The target is a MarR-type helix-turn-helix protein from Nocardioides, or possibly one domain of it: MAGNEALEQRSEQARSIAAVFSRLETQRRAWEQRTPLGVSEMRLLWVLQEPDEWTLRDIAEHLGLEQSTVNRQVNAAVAAGLVTKLRGDDQPTYQFRASDQGARMFESCAGQMLDRYQAALDELGDQGDLFVDLLDRFVDRLLADMDA

The starting design is an 84-residue helical minibinder: MSEEEKKIKKEAEKIMDELRKLFHKIRKAGKKNGTPETHHERRKLIREFQKFKFALRANEEIKEVKEALKELNKALKKLLKKLS

Computed backbone of the complex, before any changes:
């Protein structure tokens, strides 16, 4: 009895979180259709918010995209003034960062979504920070399994 | 621009570059040396980095930039403790 119930309970928790993520993805896609930046531009600028020495290879690995695809997307973003291309005299490859304009456009386009996220977090009261912490750890665990 | 503002801006740029190099090393060492707690502290540091970068770019009052820098350094120390 207890063994079968524990297994079924674990399966139901996994099904529940999968359903939650499915609903979240649907909401996210609907919101992306409303922004003036394209999906590829938003995704790229989101990556570049993290401090790092971003090369094309590193961006491609992070996004899970083919390098030729990332090359085209990044070059288009540089041409549009959203991304800055950098290389020191002694460095063998280029690095990329959001330009000031790119960062401002990203923040403008993402602002409404972030406001909605903040409103939802506020509904959790003093548990909002805990929720973000737990979700962050959950996602990191999932990403670690993909590399194994 | 005052001399104090020039010093803070120059120091901020140095810190930004050091953080980028540090995060690059951490990402390349990633799974080999990481733990769930290390990953959590890394994400917190990323959030403080973004707050600091925003304060610096938005030409916030020098008080605001100093506060953001203080929080960034606090997050960095916490991550480095967990890596040691």
């Amino acid at each position: 009895m207890a063994g079968n119930e524990a297994l079924e309970q674990r399966s139901e928790q996994a099904r529940s979180i999968a359903a939650v993520f499915s609903r979240l993805e649907t909401q996210r896609r609907a919101w992306e259709q409303r922004t003036p930046l394209g999906v590829s531009e938003m995704r790229l600028l989101w990556v570049l918010q993290e401090p790092d020495e971003w090369t094309l290879r590193d961006i491609a690995e992070h996004l899970g995209l083919e390098q030729s695809t990332v090359n085209r997307q990044v070059n288009a973003a540089v041409a549009a003034g959203l991304v800055t291309k950098l290389r020191g005299d002694d460095q063998p490859t280029y690095q990329f960062r959001a330009s000031d304009q790119g960062a401002r456009m990203f923040e403008s386009c993402a602002g409404q979504m972030l406001d909605r996220y903040q409103a939802a977090l506020d509904e959790l009261g003093d548990q909002g920070d805990l929720f973000v912490d737990l979700l962050d750890r959950f996602v990191d665990r999932l990403l670690a399994d993909m590399d194994a | 621009m005052s001399e104090e503002e020039k010093k803070i801006k120059k120091e901020a740029e140095k810190i930004m570059d050091e953080l980028r190099k540090l995060f690059h090393k951490i990402r390349k060492a990633g799974k080999k040396n990481g733990t769930p707690e290390t990953h959590h502290e890394r994400r917190k540091l990323i959030r403080e980095f973004q707050k600091f970068k925003f304060a610096l770019r938005a030409n916030e009052e020098i008080k605001e930039v100093k506060e953001a820098l203080k929080e960034l350094n606090k997050a960095l120390k916490k991550l480095l403790k967990k890596l040691s």

The site is largely acidic. The binder's first two helices meet around Pro51, in a target loop running from Glu50 to Trp54. Helix 1 also reaches target Asp58 and Arg97, while helix 2 stretches from target Asp133, Asp136 and Asp140 to Glu107. All structures and effects on binding here are computed predictions, not measurements. Each variant mutates the parent, meaning the best binder design so far.

## Pro36Arg + His39Arg

Early in binder helix 2, Pro36 has no steady partner and His39 rests against target Asp140. Predicted affinity improves over the starting design, and this variant becomes the parent. Arg36 forms a salt bridge with target Asp133, and Arg39 with Asp136 and Asp140. Positive charge plausibly suits this acidic patch, though neither mutation can be credited alone.

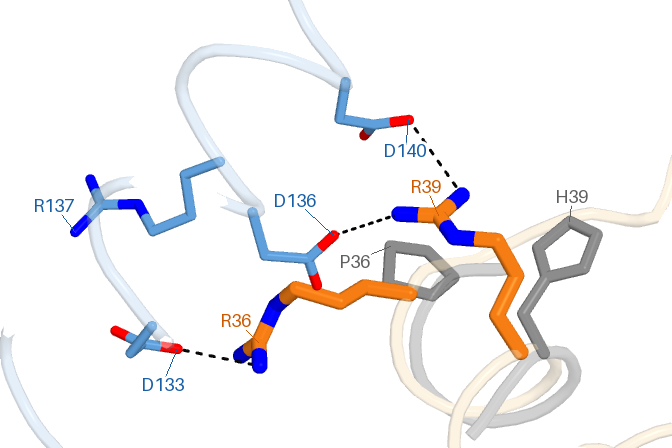
Pro36Arg + His39Arg, with the old binder laid onto the new pose, old side chains gray, new ones orange, and target Asp133, Asp136, Arg137 and Asp140 blue. Here and below, any dashes link polar atoms that lie close in one sampled model; the description keeps to bonds found in a majority of the models.

## Phe49Met + Arg57Leu

Further along helix 2, Phe49 covers target Pro51, while Arg57 pairs with target Asp100 beside Arg104. Relative to the parent, these mutations make the predicted interaction far weaker. The binder cannot be placed reliably, so I can only infer that the aromatic ring, the charge or both are missed.

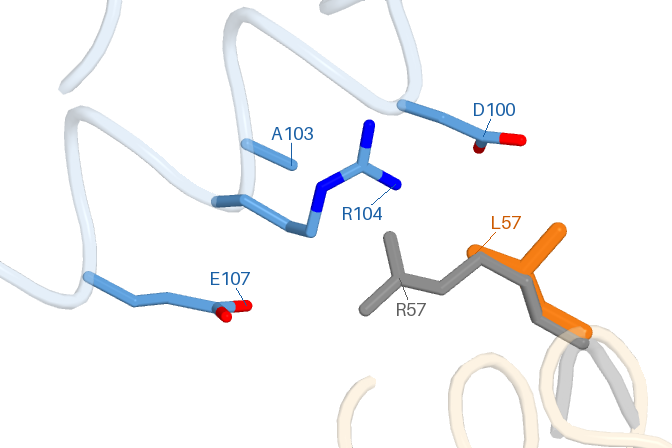
Arg57Leu laid onto the parent's pose, beside target Asp100, Arg104 and Glu107.

## Lys31His + Phe54Trp

Lys31 in helix 1 has no steady contact, and Phe54 in helix 2 touches target Glu107. Set against the parent, this variant is predicted to be a roughly equivalent binder, and it is not kept. His31 stays free, while Trp54 hydrogen-bonds to target Glu107 and spreads over Asp100, Ala103 and Arg104. The broader contact brings no evident gain.

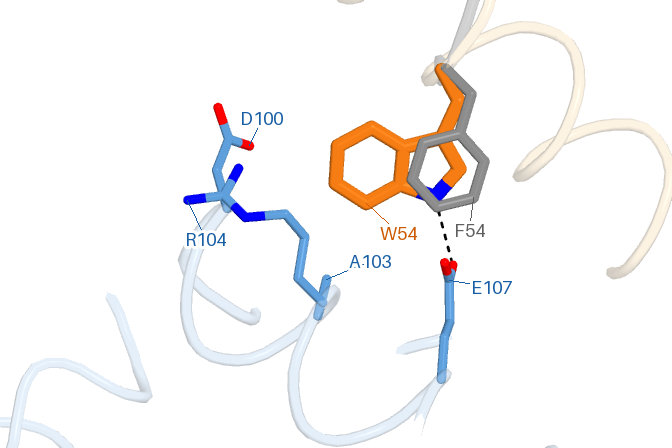
Phe54Trp with target Asp100, Ala103, Arg104 and Glu107.

## Arg27Asp + Arg57Gln

Arg27 in helix 1 bridges target Asp52 and Asp58 and lies against Trp54, while Arg57 pairs with target Asp100. Here predicted binding suffers badly, and no trustworthy complex emerges. Asp27 would face the target's carboxylates with a negative charge of its own, so repulsion is a likely contributor.

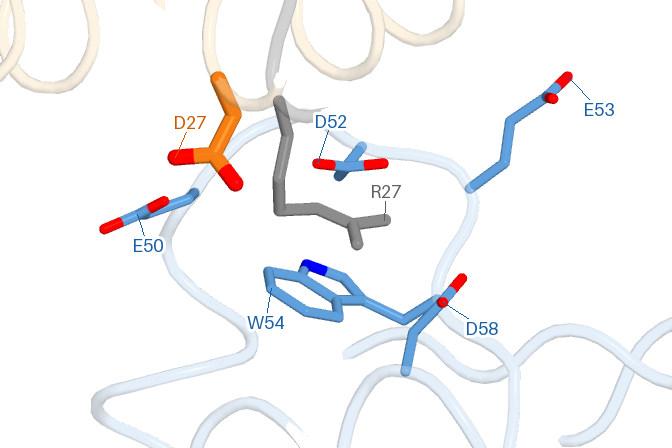
Arg27Asp laid onto the parent's pose, beside target Asp52, Trp54 and Asp58.

## Asp17Glu + Lys74Glu

Asp17 in helix 1 pairs with target Arg97, and Lys74 in helix 3 has no lasting target contact. With these mutations, the modelled association seems to improve, and both are carried forward. Glu17 keeps the salt bridge, Glu74 remains unengaged, and binder Lys28 picks up target Glu61. Glutamate's longer reach may let helix 1 settle better, but the contacts give no clear explanation.

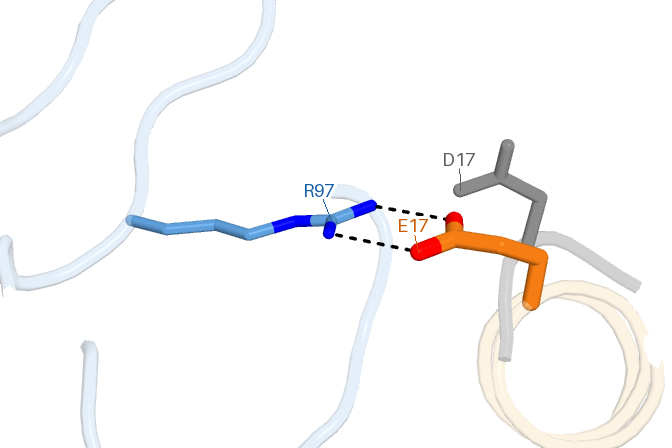
Asp17Glu with target Arg97.

## Gln50Trp + Lys53Tyr

In helix 2, Gln50 hydrogen-bonds to the backbone of target Gln49, and Lys53 has no steady partner. Predicted affinity is more or less retained, and the parent stays. Trp50 preserves the backbone bond and touches target Ala103, while Tyr53 hydrogen-bonds to target Asp100. These gains may only repay the cost of covering polar surface.

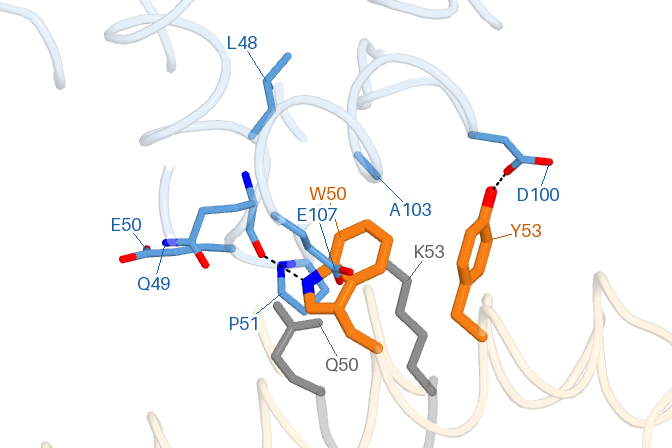
Gln50Trp + Lys53Tyr with target Gln49, Asp100 and Ala103.

## Arg42Tyr + Gln50Trp

Arg42 in helix 2 forms a salt bridge with target Glu50, next to where binder Gln50 meets the target backbone. Relative to the parent, the pair makes the computed interaction much weaker. Tyr42 only grazes target Asp52, and Trp50 touches target Gln49 without the hydrogen bond. Since Trp50 is tolerated alongside Tyr53, the lost arginine is the likelier cause.

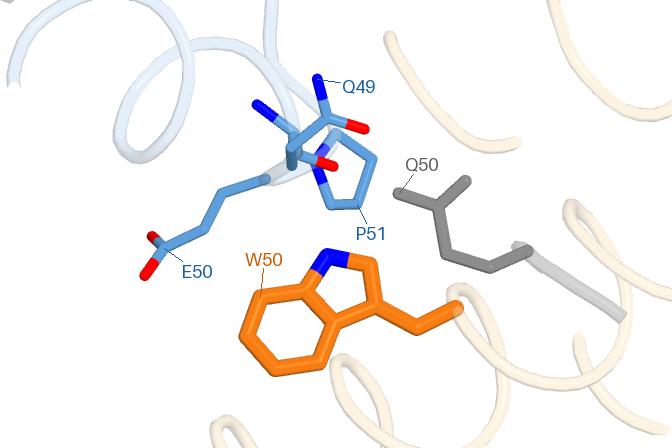
Gln50Trp with target Gln49, Glu50 and Pro51.

## Lys21Glu + Phe49Met

Lys21 in helix 1 lies against target Glu53, and Phe49 against target Pro51. This variant is predicted to be a far weaker binder than the parent. Both new residues keep those neighbours, but Glu21 puts acid beside acid, and flexible methionine probably fits the proline less well than a flat ring does.

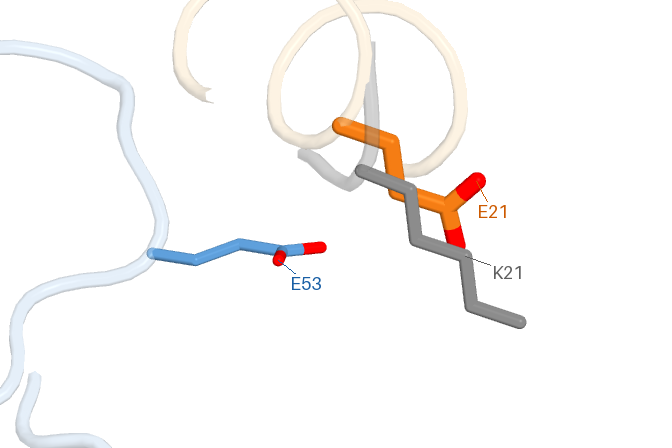
Lys21Glu with target Glu53.

## Arg20Leu + Phe49Leu

Arg20 in helix 1 touches target Asp52 and the like-charged Arg97, while Phe49 covers target Pro51. Modelled binding suffers heavily. Both leucines reach that proline, but the arginine's contacts disappear and binder Ile46 loses target Glu50. Hydrophobic contact with the proline is apparently not enough.

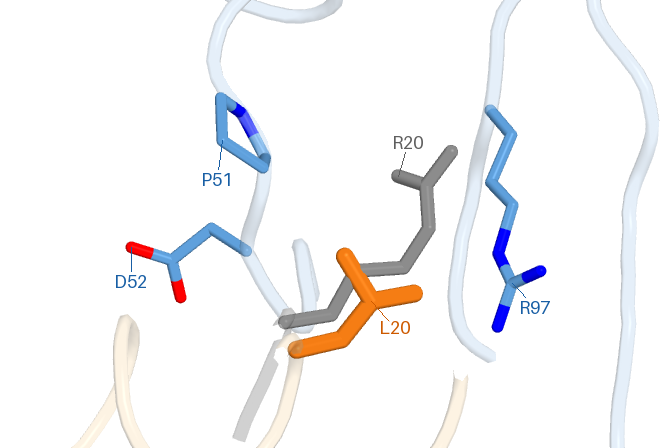
Arg20Leu with target Pro51, Asp52 and Arg97.

## Glu17Lys + Gln50Tyr

Binder Glu17 pairs with target Arg97, and binder Gln50 bonds to the backbone of target Gln49. With these mutations, the predicted association seems to deteriorate. Lys17 switches to target Asp89, and Tyr50 bonds to the backbone of target Gln49 and Glu50. The new contacts apparently do not make up for salt bridges lost at target Arg97 and elsewhere.

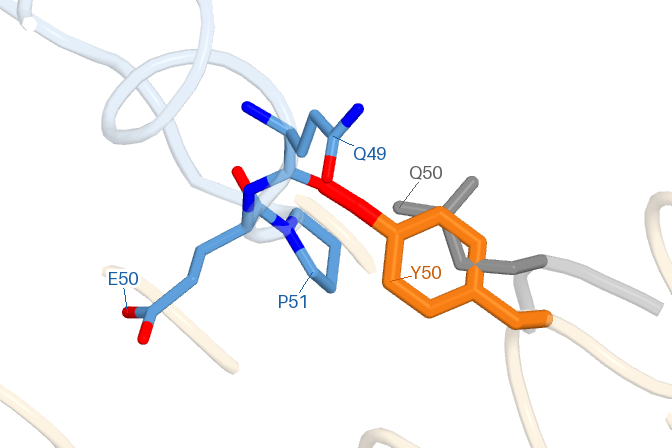
Gln50Tyr with target Gln49, Glu50 and Pro51.

## Arg36Tyr + Ala58Glu

Arg36 now pairs with target Asp140 but also lies against target Arg137, while Ala58, at the far end of helix 2, has no steady contact. Predicted affinity improves, and this becomes the parent. Tyr36 hydrogen-bonds to target Asp136 and lies across Arg137 and Asp140. Glu58 forms a salt bridge with target Arg104, and binder Arg43 gains one with Asp140. Relief of repulsion between arginines and the new pairings could each contribute.

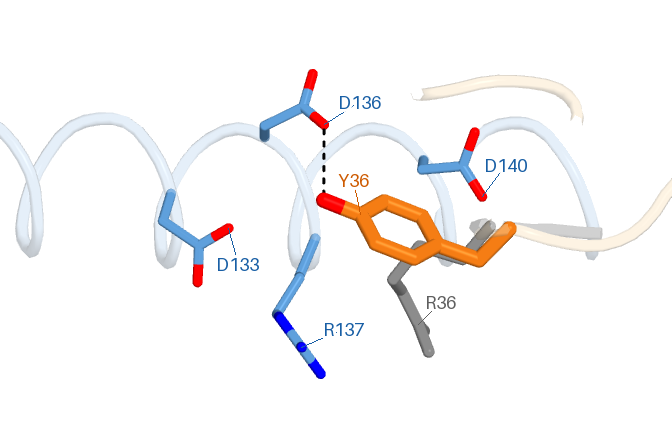
Arg36Tyr with target Asp133, Asp136, Arg137 and Asp140.

## Tyr36Glu + Gln50Trp

Tyr36 spans target Asp136, Arg137 and Asp140, and Gln50 holds the backbone of target Gln49. Relative to the parent, the mutations make the predicted interaction weaker. Glu36 pairs with target Arg137 and Trp50 keeps the backbone bond, but the tyrosine's packing is gone and binder Glu58 loses target Arg104. Either loss could matter.

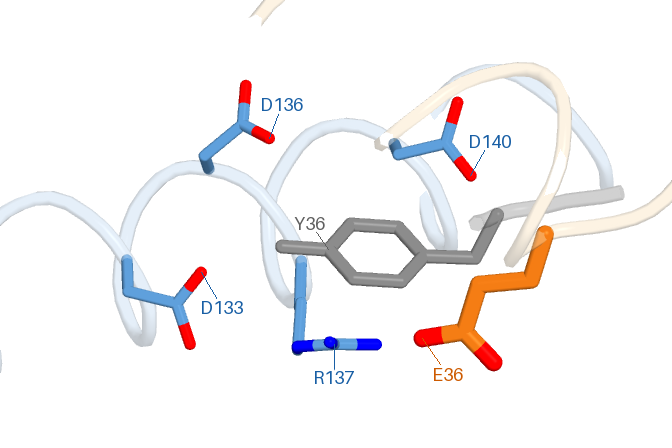
Tyr36Glu with target Asp136, Arg137 and Asp140.

## Tyr36Pro + Gln50Trp

The starting proline replaces the tyrosine bonded to target Asp136, again with tryptophan facing target Gln49. Set against the parent, this is a weaker binder in the prediction. Pro36 hardly reaches target Asp140, Trp50 keeps the backbone bond, and binder Glu58 again loses its salt bridge. This suggests the tyrosine is useful, though Trp50 could share the blame.

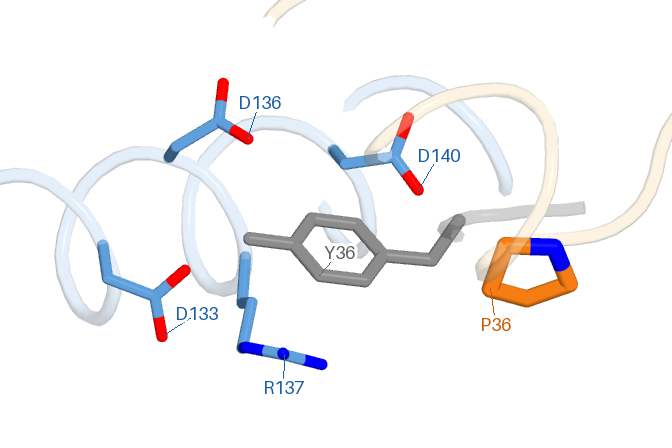
Tyr36Pro with target Asp136, Arg137 and Asp140.

## Arg20Val + Glu58Pro

Binder Arg20 touches target Asp52 and Arg97, and binder Glu58 pairs with target Arg104. On this change, computed binding suffers. Val20 reaches only Asp52, and Pro58 finds no steady partner. Shorter reach and the missing salt bridge are plausible causes, and proline may also disturb the helix.

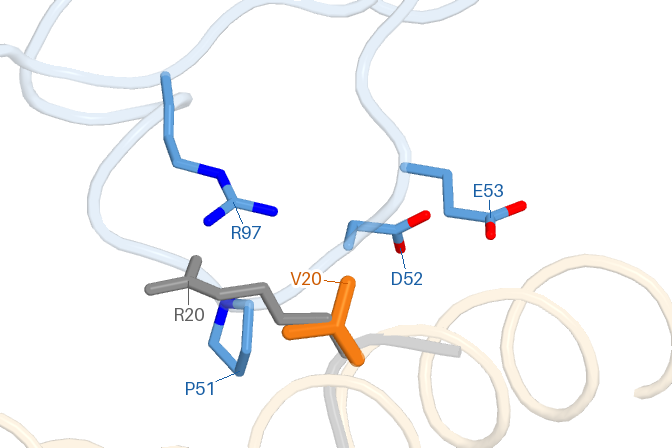
Arg20Val with target Pro51, Asp52 and Arg97.

## Glu17Tyr + Tyr36Lys

Glu17 pairs with target Arg97, and Tyr36 bonds to target Asp136. With both replaced, the modelled association seems to deteriorate sharply. Tyr17 hydrogen-bonds to target Gln91 instead, Lys36 makes no lasting contact, and binder Arg39 loses target Asp140. Positive charge alone appears insufficient at position 36, although the lost Arg97 pairing may matter too.

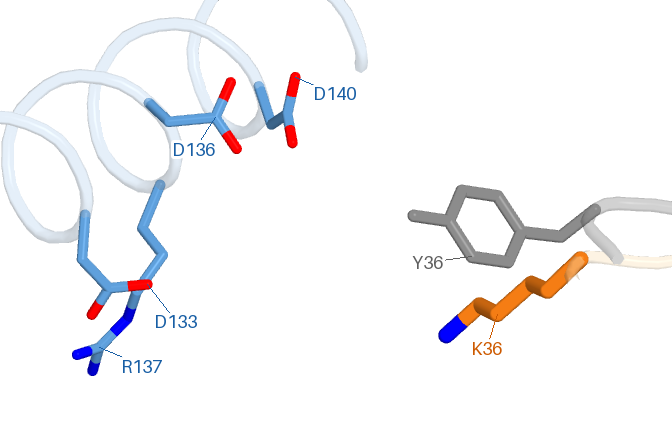
Tyr36Lys with target Asp136, Arg137 and Asp140.

## Arg27Lys + Tyr36Ala

Arg27 engages target Asp52, Trp54 and Asp58, while Tyr36 covers the patch around target Asp136. Predicted affinity is greatly diminished versus the parent. Lys27 holds only Asp52, Ala36 just brushes target Asp140, and binder Lys28 and Glu58 lose salt bridges. Lysine probably cannot span the aspartates as arginine's broad guanidinium does, but its effect is not separable from losing the tyrosine.

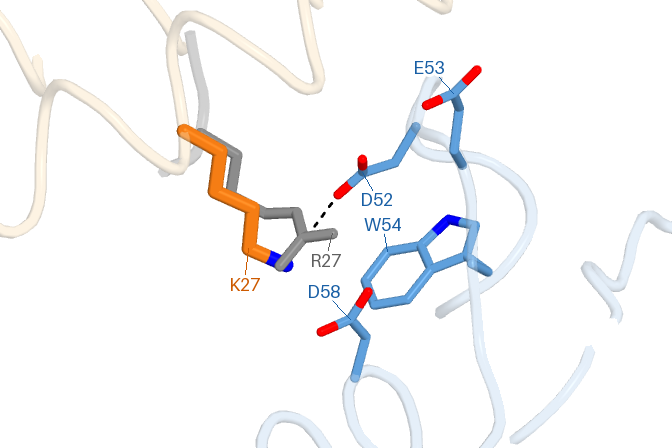
Arg27Lys with target Asp52, Trp54 and Asp58.

## Phe23Ile + Arg27Phe

In helix 1, Phe23 sits against target Pro51, a turn from where Arg27 bridges target Asp52 and Asp58. Relative to the parent, these mutations make the expected interaction far weaker. Ile23 still touches the proline, but Phe27 scarcely meets Asp52, and binder Lys28 loses Asp58. The missing salt bridges are the likeliest explanation.

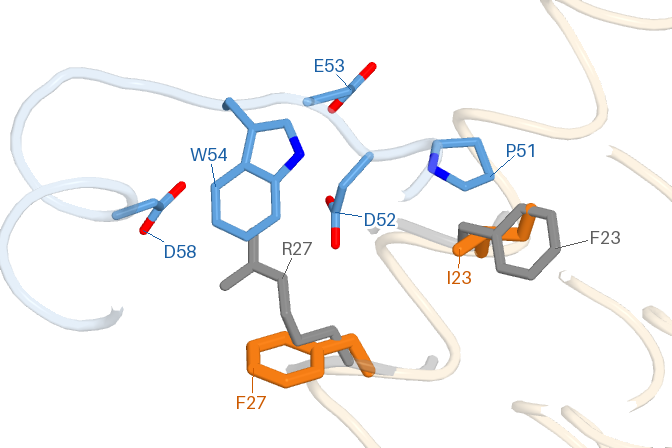
Phe23Ile + Arg27Phe with target Pro51, Asp52, Trp54 and Asp58.

## Tyr36Asp + Phe54Asn

Tyr36 lies over target Asp136, Arg137 and Asp140, whereas Phe54 by now only skims target Glu107. This variant is predicted to be a much weaker binder than the parent. Asn54 is similarly peripheral, Asp36 has no steady contact, and binder Arg42 and Arg43 lose salt bridges to target Glu50 and Asp140, respectively. The acidic patch may repel the new aspartate, loosening this end of helix 2.

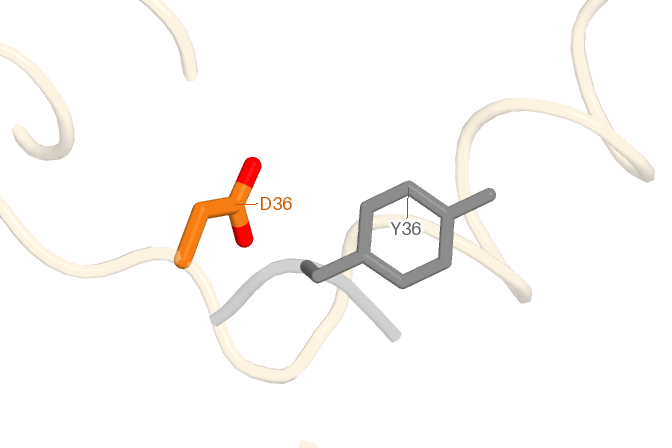
Tyr36Asp, with the old binder laid onto the new pose and no target residue near enough to draw.

## Phe23Tyr + Ile46Ala

Phe23 touches target Pro51, and Ile46 in helix 2 touches both target Glu50 and Pro51. Here predicted binding suffers. Both new residues still meet the proline, but Ala46 no longer reaches Glu50. Looser packing around the loop is a reasonable explanation, though the added hydroxyl may also carry a cost.

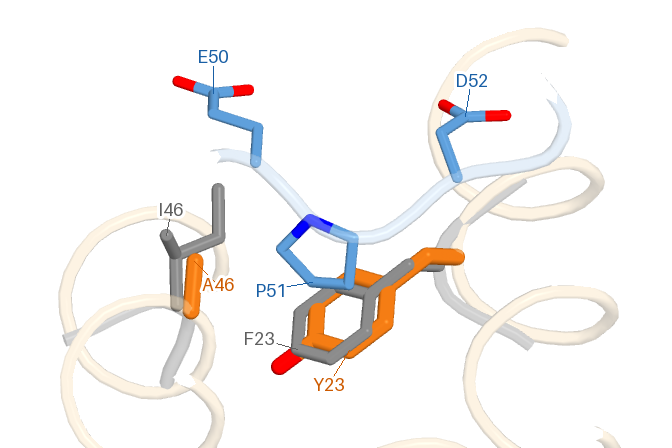
Phe23Tyr + Ile46Ala with target Glu50, Pro51 and Asp52.

## What the target wants

The best design is the Arg36Tyr + Ala58Glu variant, which differs from the start by Asp17Glu + Pro36Tyr + His39Arg + Ala58Glu + Lys74Glu. Its interface is confidently modelled, and its predicted binding is far better than the starting design's.

Its sequence is: MSEEEKKIKKEAEKIMEELRKLFHKIRKAGKKNGTYETRHERRKLIREFQKFKFALRENEEIKEVKEALKELNEALKKLLKKLS

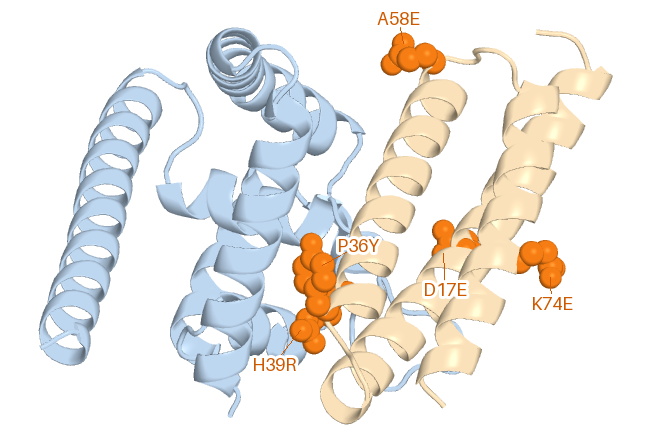
The whole final complex, with the target pale blue, the binder pale orange and side chains that differ from the start as orange spheres.

Because mutations come in pairs, individual preferences remain inferences. The predictions favor a small hydrophobic pocket for target Pro51, built from binder Phe23, Ile46 and Phe49 and ringed by positive charge. Binder Arg27 spans target Asp52 and Asp58, supported by His24 and Lys28, while binder Arg42 pairs with target Glu50. Long basic side chains at binder positions 20 and 21 lie along the same loop.

At the target's Asp136 and Asp140 patch, the favored arrangement is binder Tyr36 with Arg39 and Arg43. Acidic side chains belong opposite the target's Arg97 and Arg104, at binder positions 17 and 58, with binder Arg57 reaching target Glu107.

The predictions argue against placing acids opposite the target's acids, replacing binder Arg27 even with lysine, giving up the rings at positions 36 and 49, or shrinking Ile46. Larger aromatics at binder positions 50, 53 and 54 can add contacts, but no variant carrying them improves predicted binding.